# Mutating a minibinder against a UspA domain-containing protein

The target is a UspA domain-containing protein, shown as a sequence that may be just one domain of it: MAALMNEPAKKAGLPNREDEFVPQRIAGPVVAGVVPGQPPAVVHSAARLAYSLNVKLICAYVDITSYLSNERDDQDLLQSTGEDGTVDDVEQTSAHLREHLQAVLGKAGIRWSLLTLVGEPARALARLADSADASVIVVGTREGRVGARLEQLLLGSVAVHLTHRQARPVVVVPLAPQRRHRPKEDG

The starting design is a 65-residue minibinder: MERKEYPGYKWLLEDKIEQKSELDAKKGKKYVKALLKMKGYLYDISDIKKEDGKWYFEVNVYKKQ

The site has two neighbouring patches. On one, the binder's helix lies against target Ile64, Thr65, Tyr67 and Leu68. On the other, the binder's first strand meets the loop containing target Val146 and Gly147, and the following helix, which carries Arg149, Leu150, Leu153 and Leu154.

Every structure here is computed, and every verdict on binding is a prediction from the modelled interface, not a measurement. Each candidate is made from the best design so far and compared with it.

## 1. E18D + L42A

Binder Glu18, on the first strand, forms a salt bridge with target Arg179. Leu42, on the second strand, has no stable partner on the target.

Predicted binding is essentially unchanged, so the starting design stays. The binder shifts, and neither new residue holds a contact. The shorter aspartate loses the salt bridge, which suggests that this charge pair contributes little.

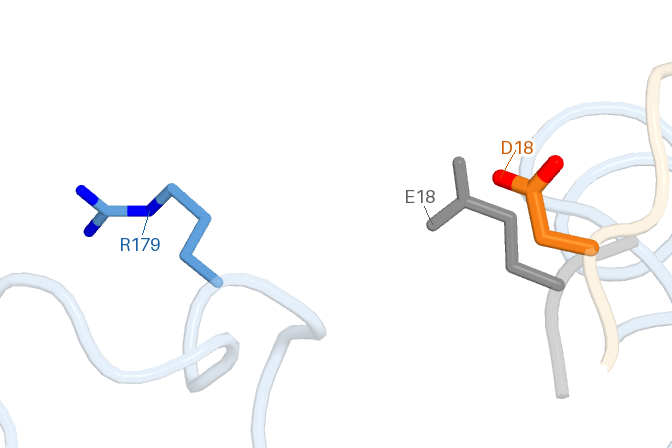
E18D near target Arg179, with the old side chain gray, the new one orange and the target's residues blue. Throughout, dashed lines are the polar contacts of just the one model drawn; some don't hold up in repeat predictions, and the text doesn't count them.

## 2. K30S + K37Y + V59I

In the binder's helix, Lys30 rests against target Thr65 and Leu68 and pairs with Asp89, while Lys37 lies on Tyr67 and pairs with Glu71, close to the like-charged Arg72. Binder Val59, on the fourth strand, grazes target Leu150.

Together these mutations are predicted to weaken binding greatly. The binder moves: Tyr37 reaches Leu68 and Ile59 meets Leu150, but Ser30 holds nothing. The new packing probably cannot replace two lysines that each supply both a charge and a long hydrocarbon stem.

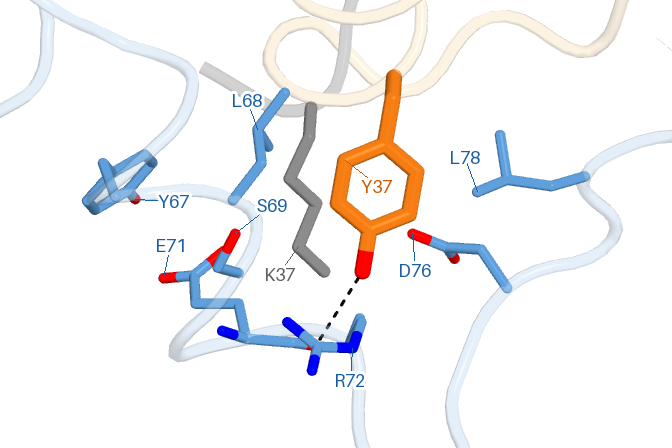
K37Y among target Tyr67, Leu68, Glu71 and Arg72.

## 3. L12N + D44E

Binder Leu12, on the first strand, lies against target Leu153. Asp44, on the second, makes no lasting contact.

The modelled interface deteriorates sharply. Asn12 only brushes Leu153, Glu44 finds no partner, and the shifted binder loses the hydrogen bond from its Asp15 to target Gly147. A polar amide is a poor match for leucine, making L12N the likelier cause.

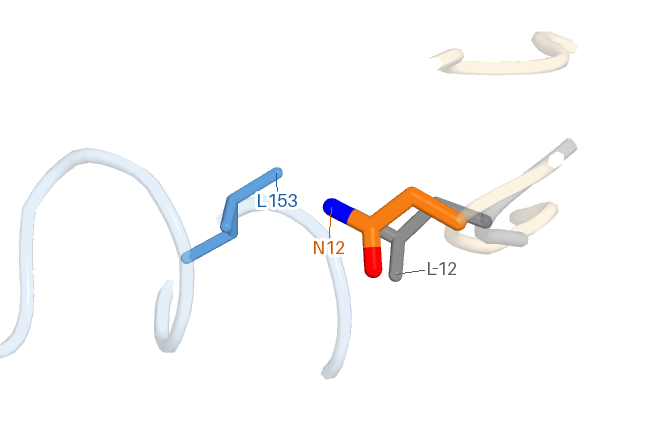
L12N beside target Leu153.

## 4. D15Y + K33L

Binder Asp15, on the first strand, hydrogen-bonds to the target backbone from Gly147 to Leu150. Lys33, in the helix, leans on target Leu68.

A large drop in affinity is expected, and the binder has no reliable placement from which to read new contacts. Asp15 sits at the start of a target helix, where exposed backbone NH groups suit a small, negative side chain. Tyrosine probably cannot fill that role, although K33L may also contribute.

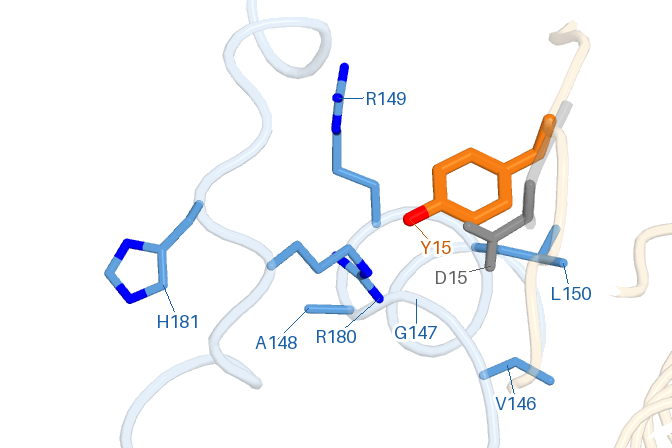
D15Y by the target segment from Val146 to Leu150.

## 5. L12K + L42F + V59L

Binder Leu12 touches target Leu153, Leu42 has no regular contact, and Val59 just reaches target Leu150.

This candidate is predicted to bind far more weakly. Lys12 still lies on Leu153 and Leu59 still skims Leu150, but the binder repositions, with Phe42 against target Asp74, Gln75, Leu78 and Gln79. Those additions evidently do not compensate; placing a charge beside Leu153 may be part of the cost.

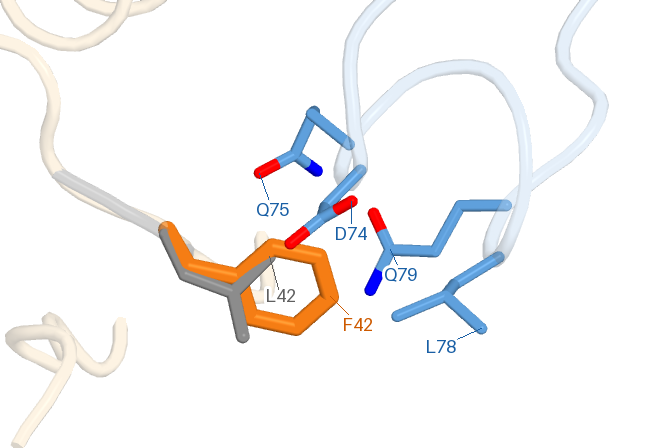
L42F with target Asp74, Gln75, Leu78 and Gln79, the old binder superimposed on the new pose.

## 6. K16R + K27F

Binder Lys16, on the first strand, lightly touches target Gly147. Lys27, in the helix, grazes target Gln92 and Arg145.

The pair is expected to reduce affinity substantially. Arg16 holds no contact, while Phe27 settles on target Thr93. As the binder shifts, its Asp15 loses the bond to Gly147. The ring may be drawing the helix away from its original seat.

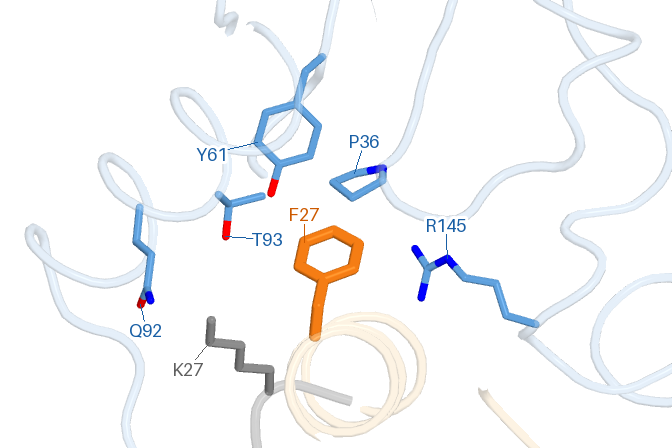
K27F near target Gln92, Thr93 and Arg145.

## 7. E18A + G28D

Binder Glu18 pairs with target Arg179, and Gly28, in the helix, sits just within reach of target Arg145.

Here the modelled interface becomes much poorer. Ala18 gives up its salt bridge and Asp28 makes one with Arg145, but the binder shifts and Asp15 loses its bond to target Ala148. Since candidate 1 tolerates losing the Arg179 pairing, suspicion falls on adding a side chain at position 28.

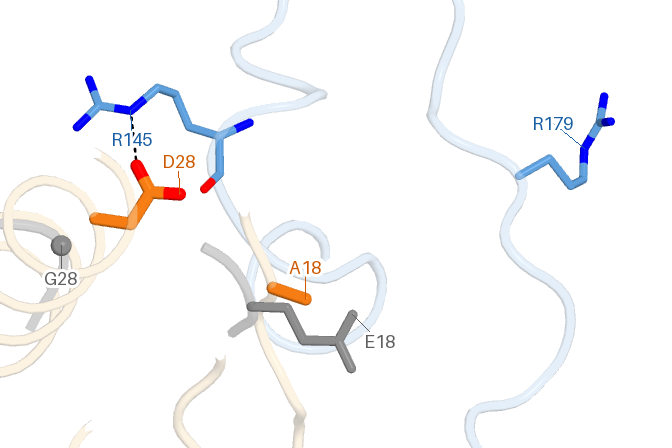
G28D and E18A with target Arg145 and Arg179.

## 8. E14Q + K27F

Binder Glu14, on the first strand, brushes target Arg149, and Lys27 has only glancing contact with target Gln92 and Arg145.

Binding is predicted to weaken markedly. Gln14 still brushes Arg149, while Phe27 lies on target Pro36 and Thr93. The binder moves, and its Met38 comes off target Ile64. The phenylalanine is again suspect, though removing a negative charge near Arg149 could also matter.

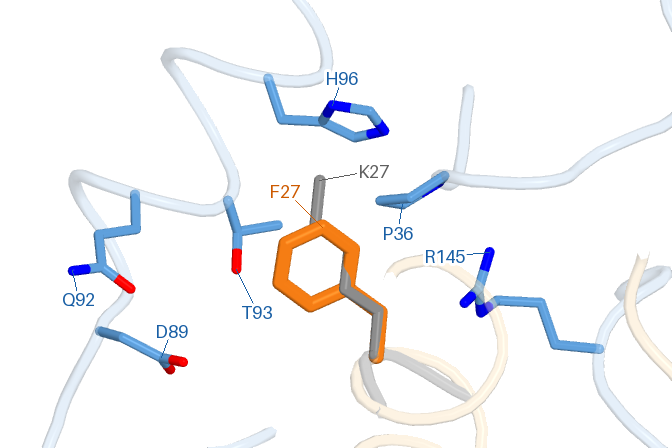
K27F near target Pro36, Gln92 and Thr93, the old binder overlaid on the new pose.

## 9. K4H + K30S + K33Y

Binder Lys4, in a loop, has no consistent target contact. Lys30 touches target Thr65, Leu68 and Asp89, and Lys33 touches Leu68.

The expected affinity falls steeply. His4 remains unengaged and Tyr33 keeps the Leu68 contact, but Ser30 scarcely reaches Thr65. As in candidate 2, serine seems too short to replace the lysine's packing and salt bridge, though neither candidate tests it alone.

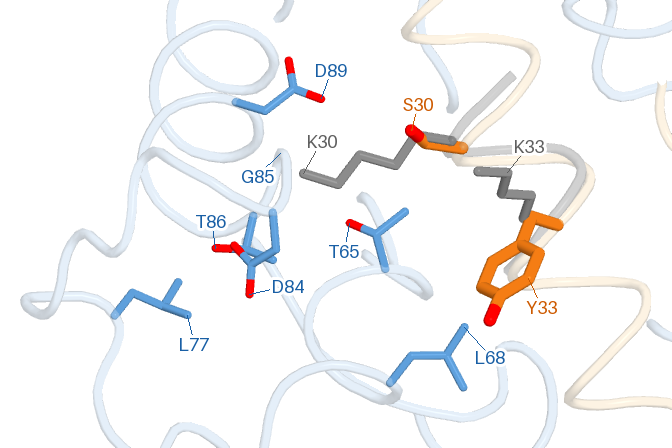
K30S and K33Y near target Thr65, Leu68 and Asp89.

## 10. D15Q + L35G + V59P

Binder Asp15 grips the target backbone from Gly147 to Leu150. Leu35, in the helix, sits among target Ile64, Glu143 and Leu154, and Val59 grazes Leu150.

The modelled interface suffers badly. Gln15 hydrogen-bonds only to Leu150, Gly35 hardly reaches Ile64 and Leu154, and Pro59 still grazes Leu150. Each mutation could be costly: glutamine lacks aspartate's charge, glycine removes a packing side chain, and proline tends to disrupt strands.

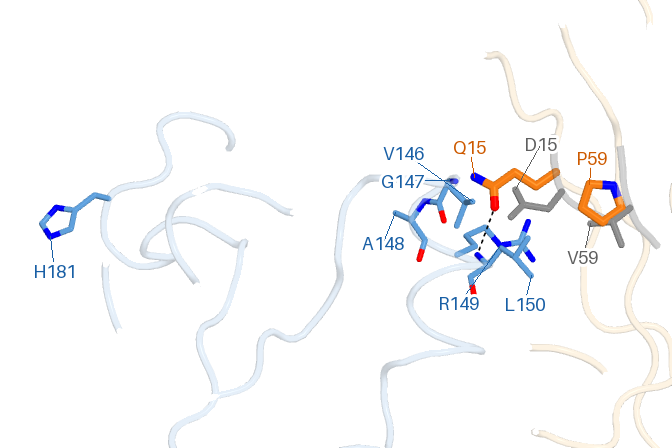
D15Q and V59P beside the target stretch from Val146 to Leu150.

## 11. K16L + K29V

Binder Lys16 makes slight contact with target Gly147. Lys29, in the helix, has no steady partner.

These mutations are predicted to strengthen binding, and both are carried forward in the new best design so far. Leu16 still only grazes Gly147 and Val29 holds no contact, so the contacts do not explain the gain. Removing two positive charges might help near the target's arginines, but that is conjecture.

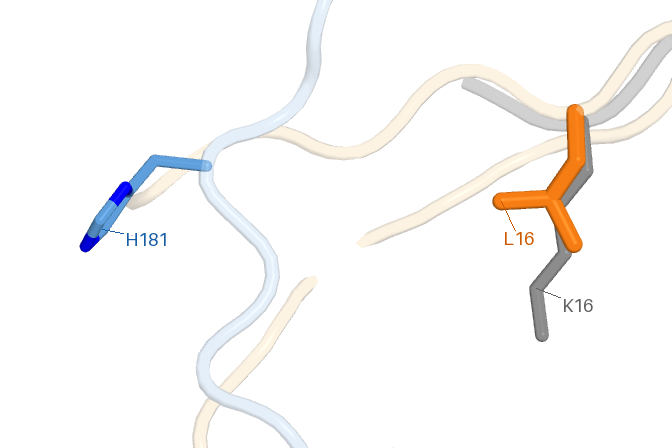
K16L near target His181.

## 12. V32E + M38Q

In the binder's helix, Val32 skims target Arg145, Val146 and Leu150. Met38 nestles among target Ile64, Tyr67, Glu120 and Pro121.

The candidate is expected to reduce affinity severely, and no dependable bound arrangement emerges. Both mutations put polar groups against largely nonpolar surfaces, where shedding water is costly. Either could be responsible.

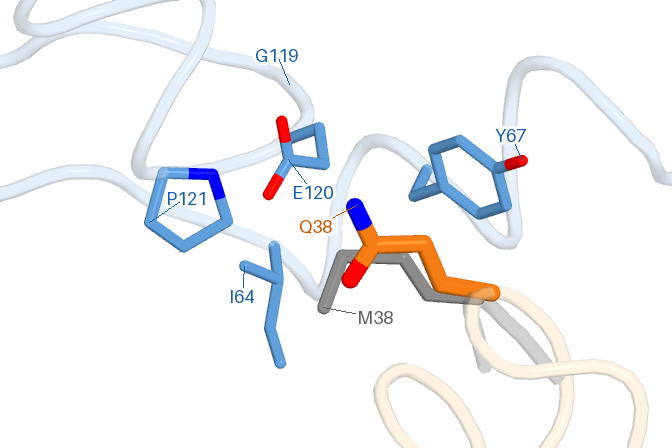
M38Q near target Ile64, Tyr67, Glu120 and Pro121, the variant superimposed on the earlier design's pose.

## 13. E14Q + G28M + V29K

Binder Glu14 lightly touches target Arg149, while Gly28 and Val29 have no stable contacts in the best design so far.

A much weaker interaction is predicted. Gln14 and Lys29 leave their contacts unchanged, but Met28 presses on target Arg145 and Val146, and binder Ile17 and Tyr31 lose their hold on Val146 and Arg145, respectively. As with Asp28, a side chain here may disturb its neighbours. Restoring Lys29 could add to the loss.

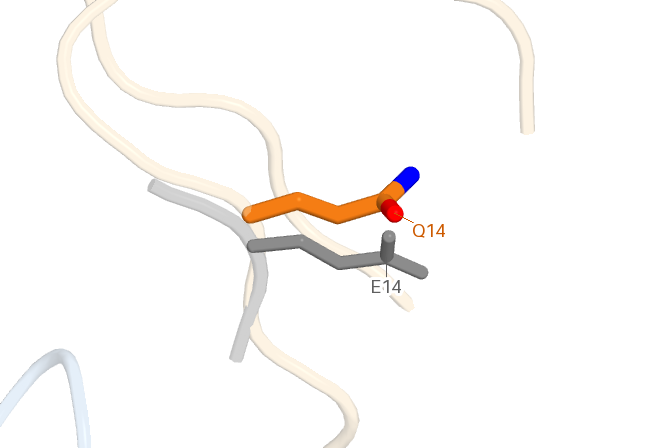
E14Q, with no target residue close enough to be drawn.

## 14. D15Y + Y31E + K37I

Binder Asp15 binds the target backbone at the start of the Leu150 helix. Tyr31, in the binder's helix, lies against target Ile64, Arg145 and Val146 and hydrogen-bonds to Glu143. Lys37 pairs with target Glu71.

Predicted binding weakens drastically, and the model cannot place the binder with confidence. Losing the backbone bonds, the aromatic packing and the salt bridge at once is a plausible explanation. Glu31 would also bring a like charge toward Glu143.

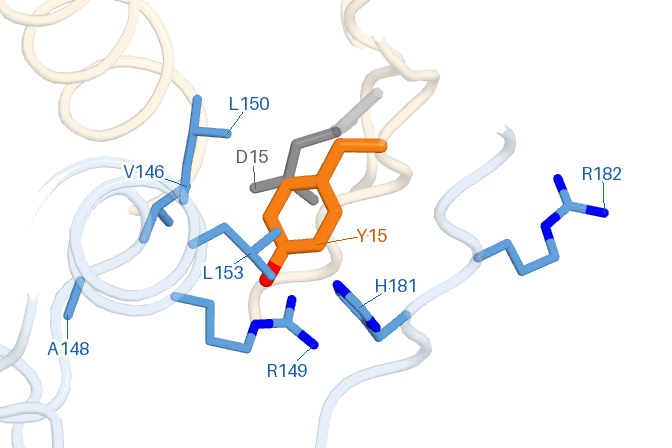
D15Y near target Val146, Ala148, Arg149 and Leu150.

## 15. L35I + K37H

Binder Leu35 contacts target Ile64, Glu143 and Leu154, and Lys37 forms its salt bridge with target Glu71.

The modelled interface deteriorates considerably. Ile35 keeps Ile64 and Leu154 but loses Glu143, and His37 turns to Leu68 with no salt bridge. Binder Tyr31 also loses its bond to Glu143. Isoleucine's branching near the backbone may fit poorly, and the mostly neutral histidine is a doubtful substitute for lysine.

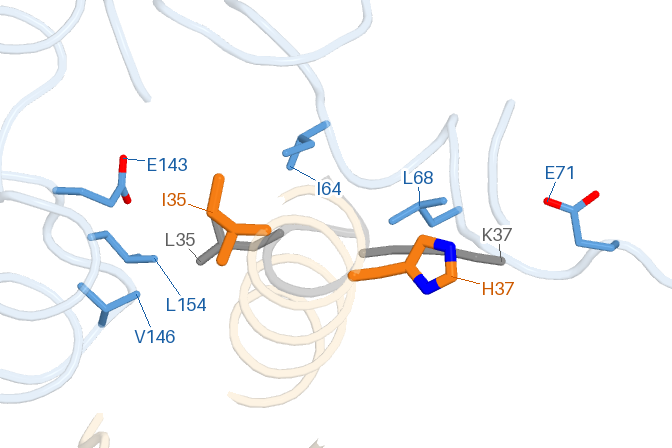
L35I and K37H among target Ile64, Leu68, Glu71, Glu143 and Leu154.

## 16. E14Q + K27F

This pair is now applied with Leu16 and Val29 present. Binder Glu14 grazes target Arg149, while Lys27 here rests on target Asp89 and hydrogen-bonds to Gln92.

Affinity is expected to drop heavily. Gln14 makes a backbone hydrogen bond with Arg149, but Phe27 has no lasting contact and the binder shifts. Every candidate containing Phe27 moves in this way, suggesting that lysine better suits this polar corner.

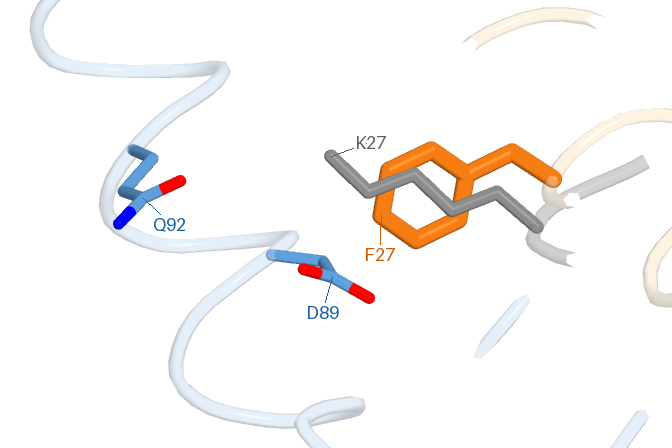
K27F beside target Asp89 and Gln92.

## 17. K33M + L36M + Y41F

In the binder's helix, Lys33 now only brushes target Leu68, and Leu36 just reaches target Leu150. Tyr41, in the following loop, lies on target Leu153.

The trio is expected to enhance affinity, and all three mutations are kept. Met33 fits among target Leu68, Asp74, Leu77 and Leu78, Met36 rests against Leu150, and Phe41 retains Leu153. Binder Lys37 gains a salt bridge with Asp74, and Tyr43 reaches Leu77. Flexible, nonpolar methionines plausibly suit these leucine-rich surfaces, though no mutation can be credited individually.

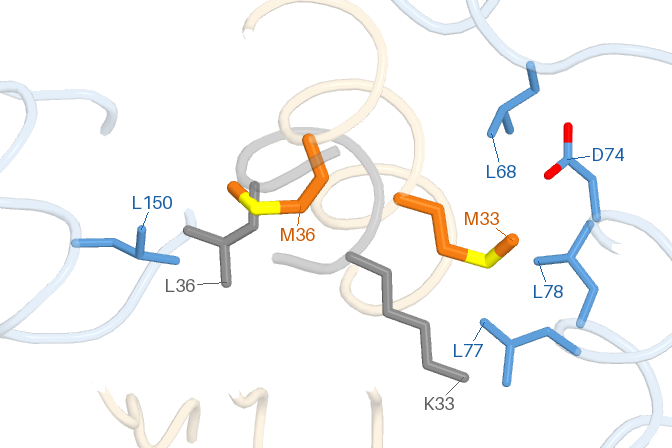
K33M and L36M with target Leu68, Asp74, Leu77, Leu78 and Leu150.

## The final design

Candidate 17 is the best overall, carrying K16L + K29V + K33M + L36M + Y41F. Its interface is modelled with confidence, and it is predicted to bind more strongly than the starting design.

Its sequence is: MERKEYPGYKWLLEDLIEQKSELDAKKGVKYVMALMKMKGFLYDISDIKKEDGKWYFEVNVYKKQ

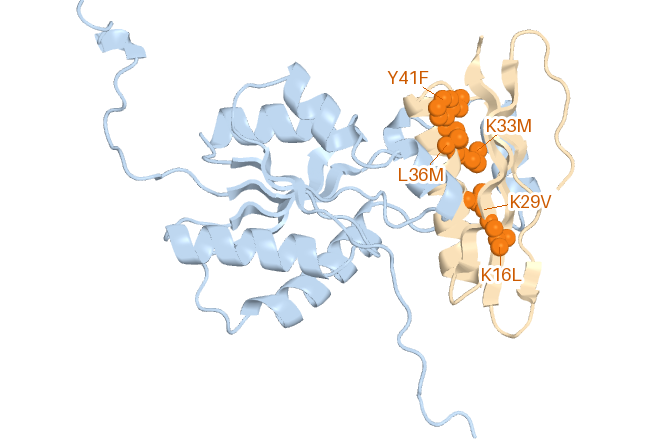
The final complex, with the target pale blue, the binder pale orange and the side chains that differ from the start as orange spheres.

## What this target wants from a binder

The predictions favor a small, negative side chain at binder position 15, facing the target backbone from Gly147 to Leu150. Around it they favor nonpolar residues: binder Leu13, Ile17, Met36 and Phe41 cover target Val146, Leu150 and Leu153.

Along the binder's helix, Tyr31, Ala34, Leu35 and Met38 surround target Ile64, with the tyrosine also bonding to Glu143. Met33 extends the packing to target Leu77 and Leu78, and Val29 now touches Thr81. Lysines are favored at binder positions 27, 30 and 37, where they supply a hydrogen bond to target Gln92, packing against Thr65 and Leu68, and a salt bridge to Asp74, respectively.

The predictions argue against replacing binder Asp15, enlarging Gly28, placing phenylalanine at 27, shortening Lys30, or putting polar side chains at 12, 32 and 38. Because the mutations come in groups, these are inferences about individual positions. A new contact that displaces established ones is seldom a predicted gain here.